Scientist: The target is small ribosomal subunit protein bS6 from Actinomycetota: MRNYELVVIFDPTLEEEALEKELSKITSLIEKEKCIVSNVDKWGIRRLAYPIKKQESGYYVVIYFEGNKDIISELDRINKINDKILRHLIVKSDES

The starting minibinder is: QSEREIEVLADATFLALYMPPLSEEQYNAAKEMIEFIKKNASGALAEHLIKRLQEKVEAFEARQ

Backbone model:
């Protein structure tokens, strides 16, 4: 398995309970596939300040996990079709 | 990570995922973000963001 970082930008209008439910779906999927969630770092609401669109914002979470190509493909697929996720980005961390 | 690092990384993440061609204002901001991240941040996300933003910066310059 390799180390990864998943940045998820959630709809900023989600209430805390709904956010936790969506976040739990992601972390449970990783653990169900026998991968390991190492850390979940909530950056919170971030506005796109100057010079990015001022009114566009999101709730940012960074999930650190150990996984394989299969879980990466599945995460990419489910996050693309989830209308509560504005954007996501998965990067490989190579310093294990 | 400092709060300023997080703000720049969040902005860079959004801009790296931004699909339209950069405006001149966004282009200048991307260059500043690249330099800040190179100087103040480290790790896989930071390296990835620099690469993505540099690609967008180069695309803007090719359109000049």
């Amino acid at each position: 398995m390799r180390n990864y970082e998943l940045v998820v930008i959630f709809d900023p209008t989600l209430e805390e309970e709904a956010l936790e439910k969506e976040l739990s779906k992601i972390t449970s999927l990783i653990e169900k596939e026998k991968c390991i969630v190492s850390n979940v770092d909530k950056w919170g609401i971030r506005r796109l300040a100057y010079p990015i669109k001022k009114q566009e914002s999101g709730y940012y979470v960074v999930i650190y996990f150990e996984g394989n190509k299969d879980i990466i493909s599945e995460l990419d697929r489910i996050n693309k079709i989830n209308d509560k996720i504005l954007r996501h980005l998965i990067v490989k961390s190579d310093e294990s | 990570q400092s709060e300023r690092e997080i703000e720049v990384l969040a902005d860079a993440t959004f801009l790296a995922l931004y699909m339209p061609p950069l405006s001149e204002e966004q282009y200048n901001a991307a260059k500043e973000m690249i330099e800040f991240i190179k100087k103040n941040a480290s790790g896989a996300l930071a390296e990835h963001l620099i690469k993505r933003l540099q690609e967008k910066v180069e695309a803007f310059e090719a359109r000049q």

Colleague: All structures and binding effects here are computed, so they are plausible guesses rather than measurements.

Scientist: What does A to Y at binder position 44 do?

Colleague: A44, in helix 3, rests against target S93. Predicted binding is weaker, so alanine stays. Tyrosine also reaches target D94, and the contacts alone don't explain the loss.

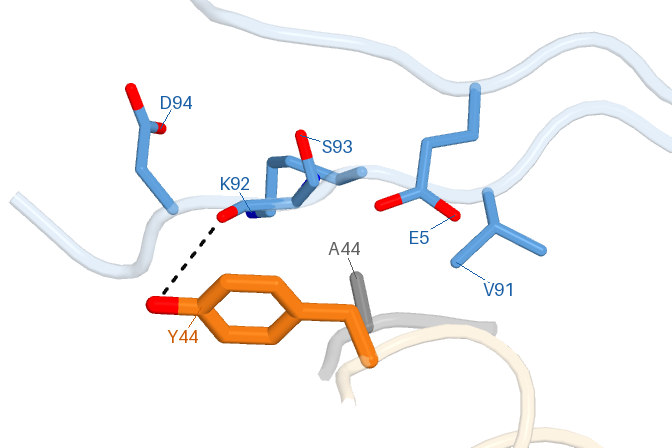
A to Y at position 44 near target S93 and D94, with the old side chain gray, the new one orange and target residues blue. Here and below, any dashes link polar atoms that lie close in one sampled model; only those that persist from model to model count as bonds in the text.

Scientist: What about E to I at position 7 with L to F at position 49?

Colleague: E7, in helix 1, has no consistent target partner, and L49, in helix 3, grazes target L89. The pair is predicted to be severely damaging. No reliable bound arrangement emerges, and neither change can be blamed alone.

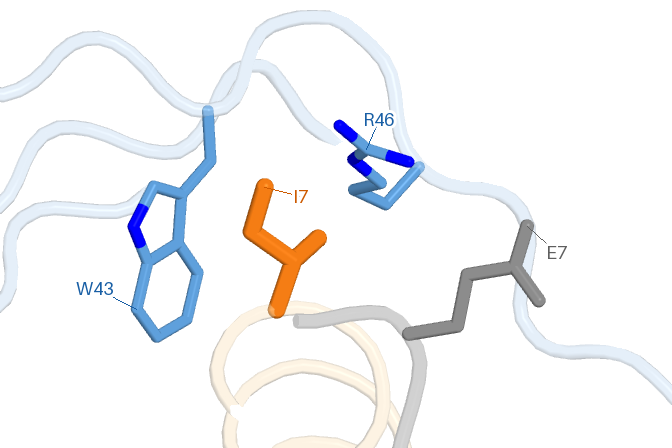
E to I at position 7, overlaid on the earlier design's pose near target W43 and R46.

Scientist: And E to G at position 25?

Colleague: E25, in helix 2, lies against target Y50 and P51. This variant is inferior by the score. Glycine loses both contacts, although binder Y18 picks up target Y50. Removing the side chain probably costs packing and may loosen the helix.

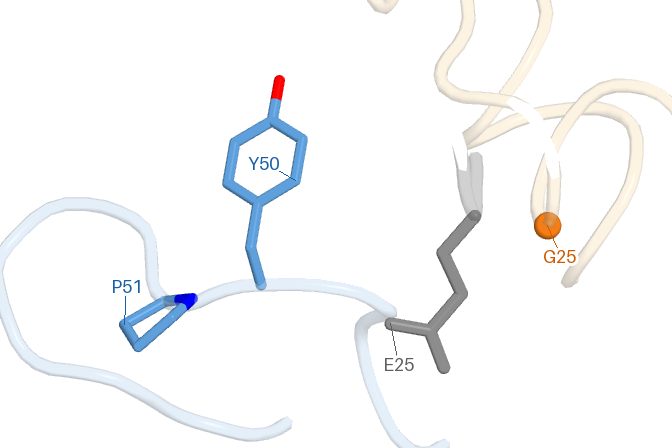
E to G at position 25 beside target Y50 and P51.

Scientist: How about L to M at position 9 with D to S at position 11?

Colleague: Both are in helix 1, where L9 meets target W43 and D11 brushes target R47 and A49. Predicted binding is stronger, making this the running best. M9 keeps the W43 contact, S11 has no steady partner, and binder L45 gains a backbone hydrogen bond to target E5. Flexible methionine may fit the ring better, but either change could be responsible.

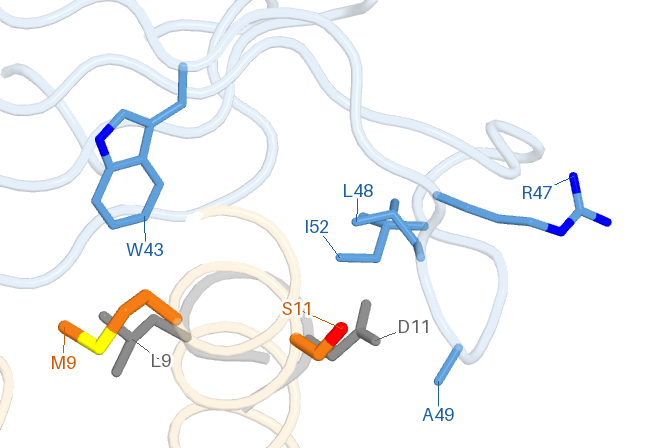
L to M at position 9 and D to S at position 11, with target W43, R47 and A49.

Scientist: From there, what does E to Q at position 7 do?

Colleague: In the running best, E7 lies against target R46 and forms a salt bridge with it. The change is predicted to be tolerated, without gain, so glutamate stays. Glutamine only skims target R46 and R47, suggesting that this bridge contributes little.

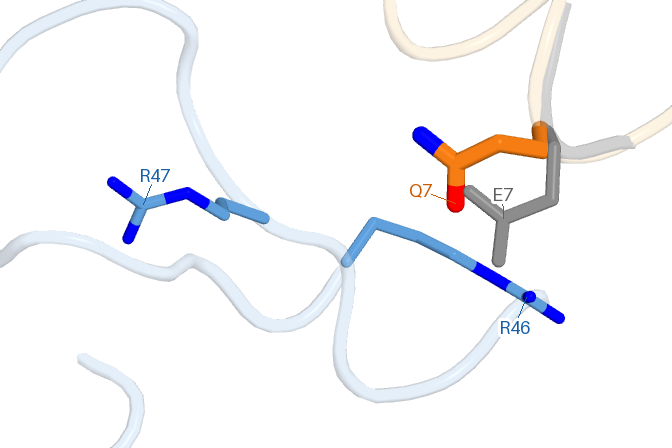
E to Q at position 7 near target R46 and R47.

Scientist: And Y to F at position 18 with A to M at position 44?

Colleague: Y18, in a loop, touches target Y50, and A44 touches target S93. Predicted binding is about the same, and neither change is kept. Phenylalanine retains the Y50 contact, while methionine spreads across target N3, Y4, E5, V91, K92 and S93. A wider footprint need not help, though the two effects could cancel.

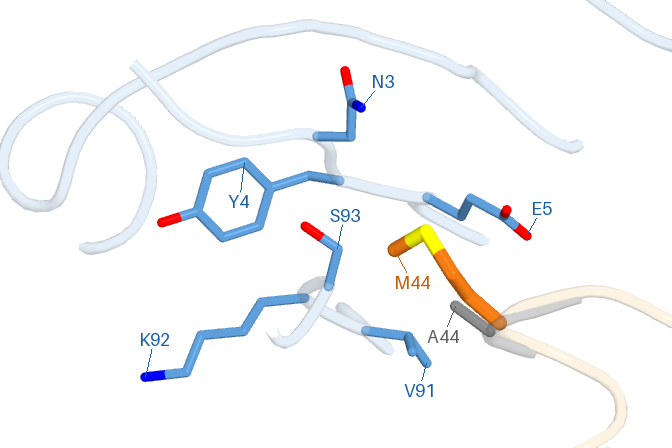
A to M at position 44 among target N3, Y4, E5, V91, K92 and S93.

Scientist: What about E to Q at position 3 with L to I at position 45?

Colleague: E3, in helix 1, forms a salt bridge with target R46. L45, in helix 3, contacts target V7 and W43, and its backbone bonds to target E5. This is expected to be a far weaker binder, and it cannot be placed confidently. Lost charge pairing or isoleucine's branching near the backbone could each contribute.

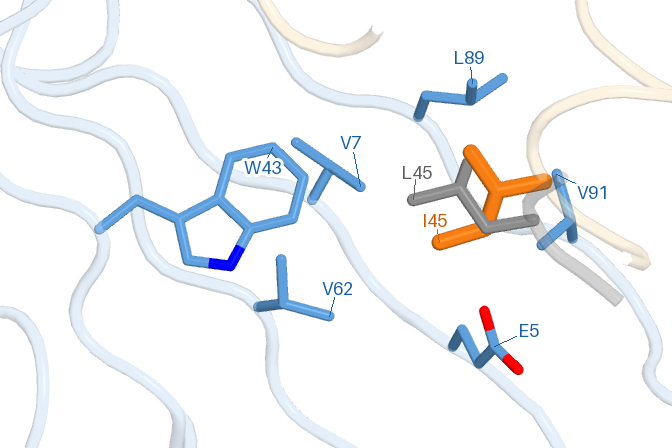
L to I at position 45 near target E5, V7 and W43.

Scientist: And L to F at position 45 alone?

Colleague: That replaces the same leucine against target V7 and W43, and predicted binding is much weaker. Phenylalanine touches target E5, V7 and V91 but loses W43 and the backbone hydrogen bond, while binder L17 gains target H88. The ring probably fits poorly in leucine's space.

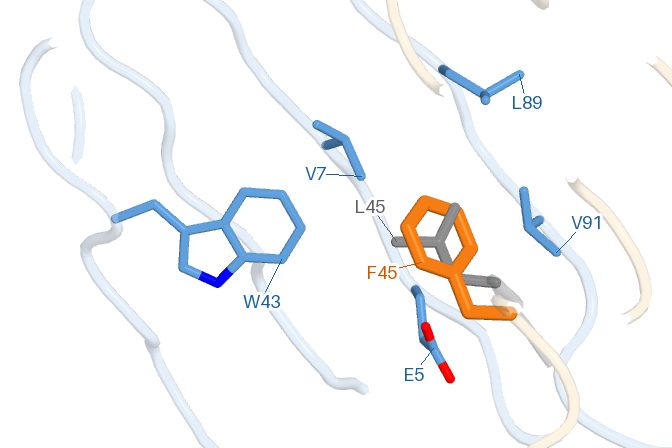
L to F at position 45 with target E5, V7, W43 and V91.

Scientist: What happens with L to V at position 17?

Colleague: L17, in helix 1, sits against target R87 and L89. The change is predicted to be damaging. Valine keeps both partners, but being shorter, it probably covers them less well.

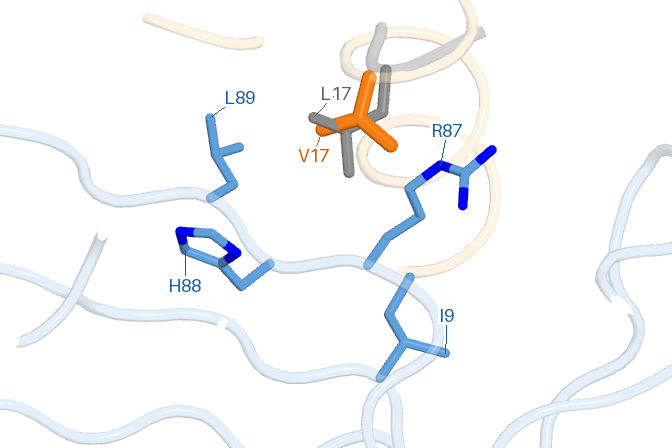
L to V at position 17 beside target R87 and L89.

Scientist: And I to F at position 6?

Colleague: I6, in helix 1, leans on target W43. The variant is far inferior by the score. Phenylalanine touches both target W43 and R46, so lost contacts are no explanation. Its rigid ring may be awkward here.

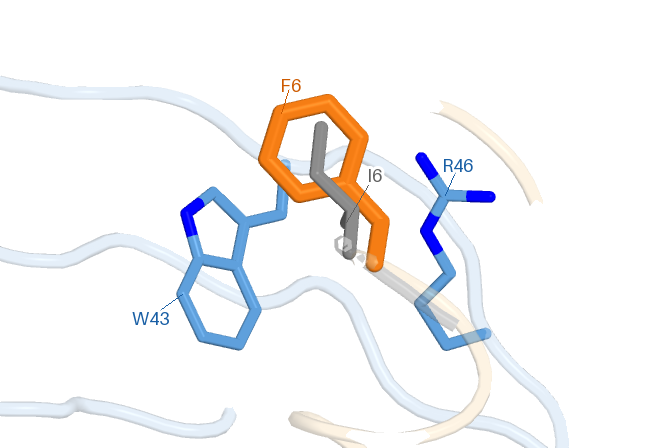
I to F at position 6 beside target W43 and R46.

Scientist: How about A to L at position 10 with Q to I at position 26?

Colleague: A10, in helix 1, nestles among target W43, R46 and Y60, with a backbone hydrogen bond to Y60. Q26, in helix 2, grazes target Y50. Predicted binding is far weaker, with no dependable placement. Crowding at position 10 seems likely, though this pair doesn't isolate it.

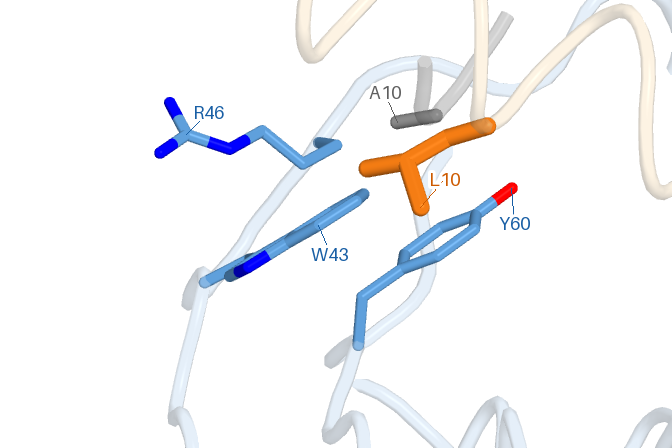
A to L at position 10 among target W43, R46 and Y60.

Scientist: What does L to S at position 17 do?

Colleague: It removes the leucine covering target R87 and L89, and the result is expected to be a weaker binder. Serine touches and hydrogen-bonds to R87 but loses L89. The binder shifts: its S11 bonds to the backbone of target A49, and its F14 trades target A49, Y50 and I52 for I9 and R87. As with valine, reduced nonpolar coverage may be the cost.

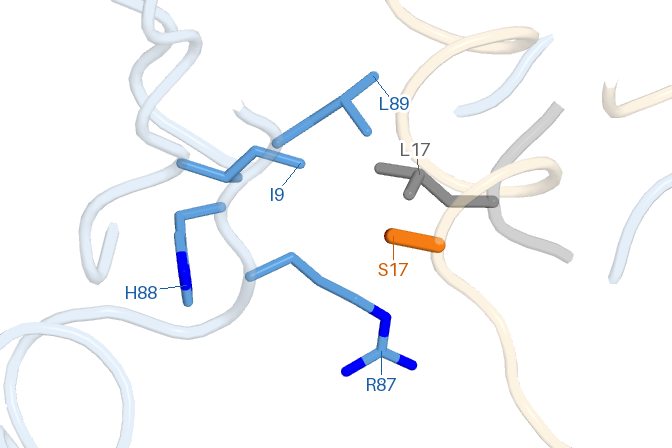
L to S at position 17 near target I9, R87 and L89.

Scientist: And F to W at position 14?

Colleague: F14, in helix 1, lies along target loop residues L48, A49, Y50 and I52. The change is predicted to be advantageous and joins the running best. Tryptophan contacts just L48 and I52. Its broader ring may cover these nonpolar side chains more snugly.

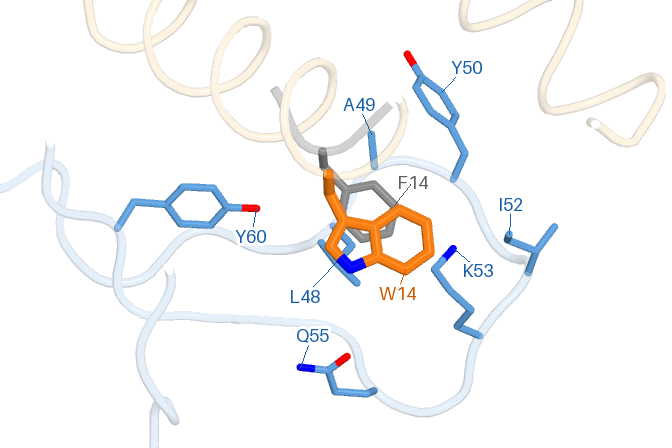
F to W at position 14 beside target L48, A49, Y50 and I52.

Scientist: What about H to Y at position 48?

Colleague: Binder H48, in helix 3, rests on target L89 and V91. The variant is about level by the score, so histidine stays. Tyrosine keeps both contacts, suggesting that either ring serves.

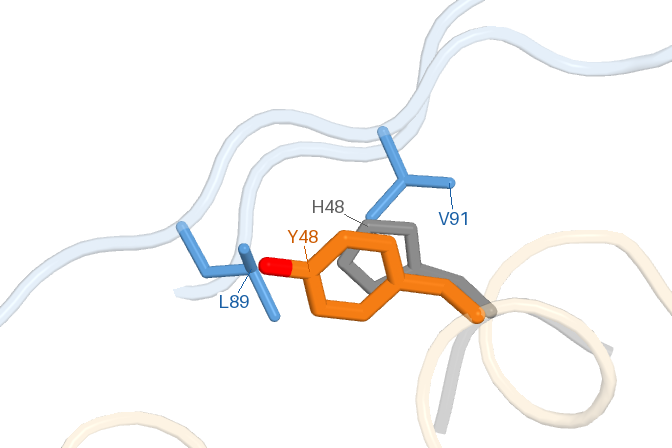
H to Y at position 48 beside target L89 and V91.

Scientist: And M to V at position 9?

Colleague: M9 lies against target W43. The change is predicted to be highly damaging. Valine still touches W43, but binder T13 loses target V7 and binder L45 loses target W43. Unlike leucine or methionine, short, branched valine may disturb the neighbouring packing.

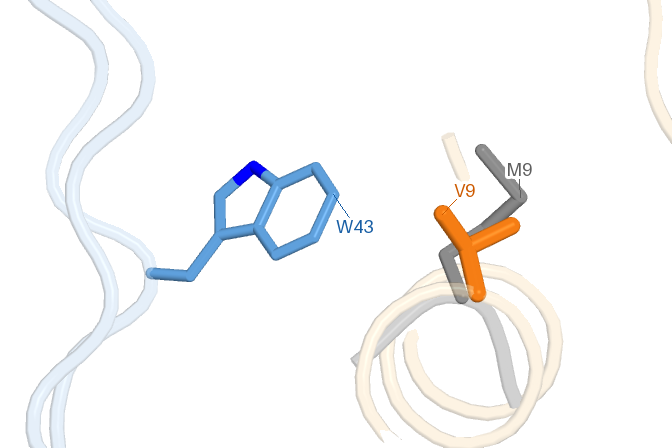
M to V at position 9 beside target W43.

Scientist: How does S to Y at position 11 fare?

Colleague: In the running best, S11 now touches target A49 and hydrogen-bonds to its backbone. Predicted binding is weaker. Tyrosine contacts target L48 and A49, while binder W14 gains target A49 and Y50, including a hydrogen bond to the Y50 backbone. These additions apparently fail to offset the bulk or the loss of serine's bond.

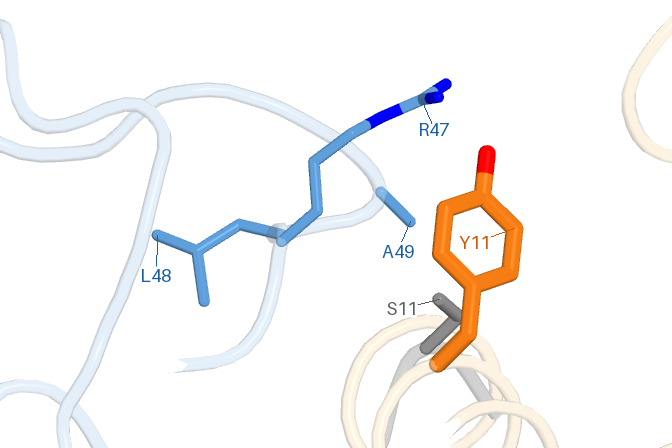
S to Y at position 11 near target L48 and A49.

Scientist: And A to M at position 10?

Colleague: A10 is still tucked among target W43, R46 and Y60. This is expected to be a much weaker binder, and no trustworthy pose emerges. The single change suggests that even a flexible side chain is too large here.

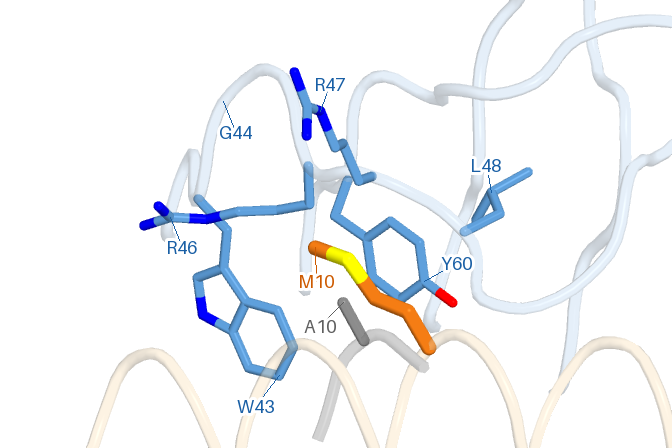
A to M at position 10 among target W43, R46 and Y60.

Scientist: What about E to F at position 7 with L to S at position 17?

Colleague: E7 now only brushes target R46, while L17 covers target R87 and L89. The pair is far inferior by the score. Phenylalanine reaches target L48 and Y50, and serine again bonds to R87 but loses L89. Binder T13 gains target Y60, and binder W14 gains target E56, hinting at a rearranged interface. Serine was unfavourable alone in an earlier background, so phenylalanine's share is uncertain.

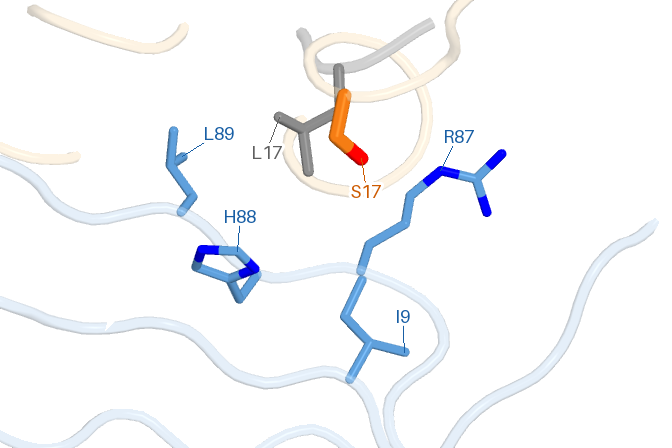
L to S at position 17 beside target R87 and L89.

Scientist: Which design is best overall?

Colleague: The one carrying L to M at position 9, D to S at position 11 and F to W at position 14: QSEREIEVMASATWLALYMPPLSEEQYNAAKEMIEFIKKNASGALAEHLIKRLQEKVEAFEARQ

Its predicted binding is far stronger than the starting design's, and its interface is modelled with confidence.

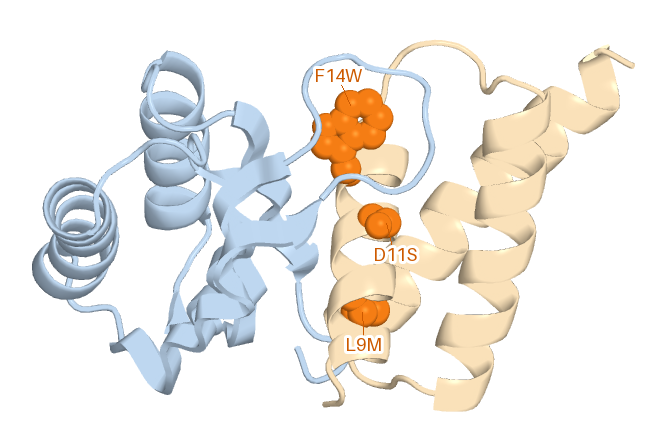
The final complex, with the target pale blue, the binder pale orange and the side chains that differ from the start as orange spheres.

Scientist: So what does this target want from a binder?

Colleague: The predictions favor closely fitted, mostly nonpolar packing from helices 1 and 3. Around target W43, that means isoleucine at binder position 6, methionine or perhaps leucine at 9, little alanine at 10 and leucine at 45. They also favor tryptophan at 14 against target L48 and I52, leucine at 17 across target R87 and L89, and serine at 11 beside target A49. Binder E3 pairs with target R46, though its contribution is never isolated.

Position 7 accepts glutamine, and position 48 accepts tyrosine. The predictions argue against enlarging position 10, phenylalanine at 6 or 45, tyrosine at 11 or 44, shorter side chains at 9 or 17, and glycine at 25. Fit appears to matter more than how many target residues a side chain reaches.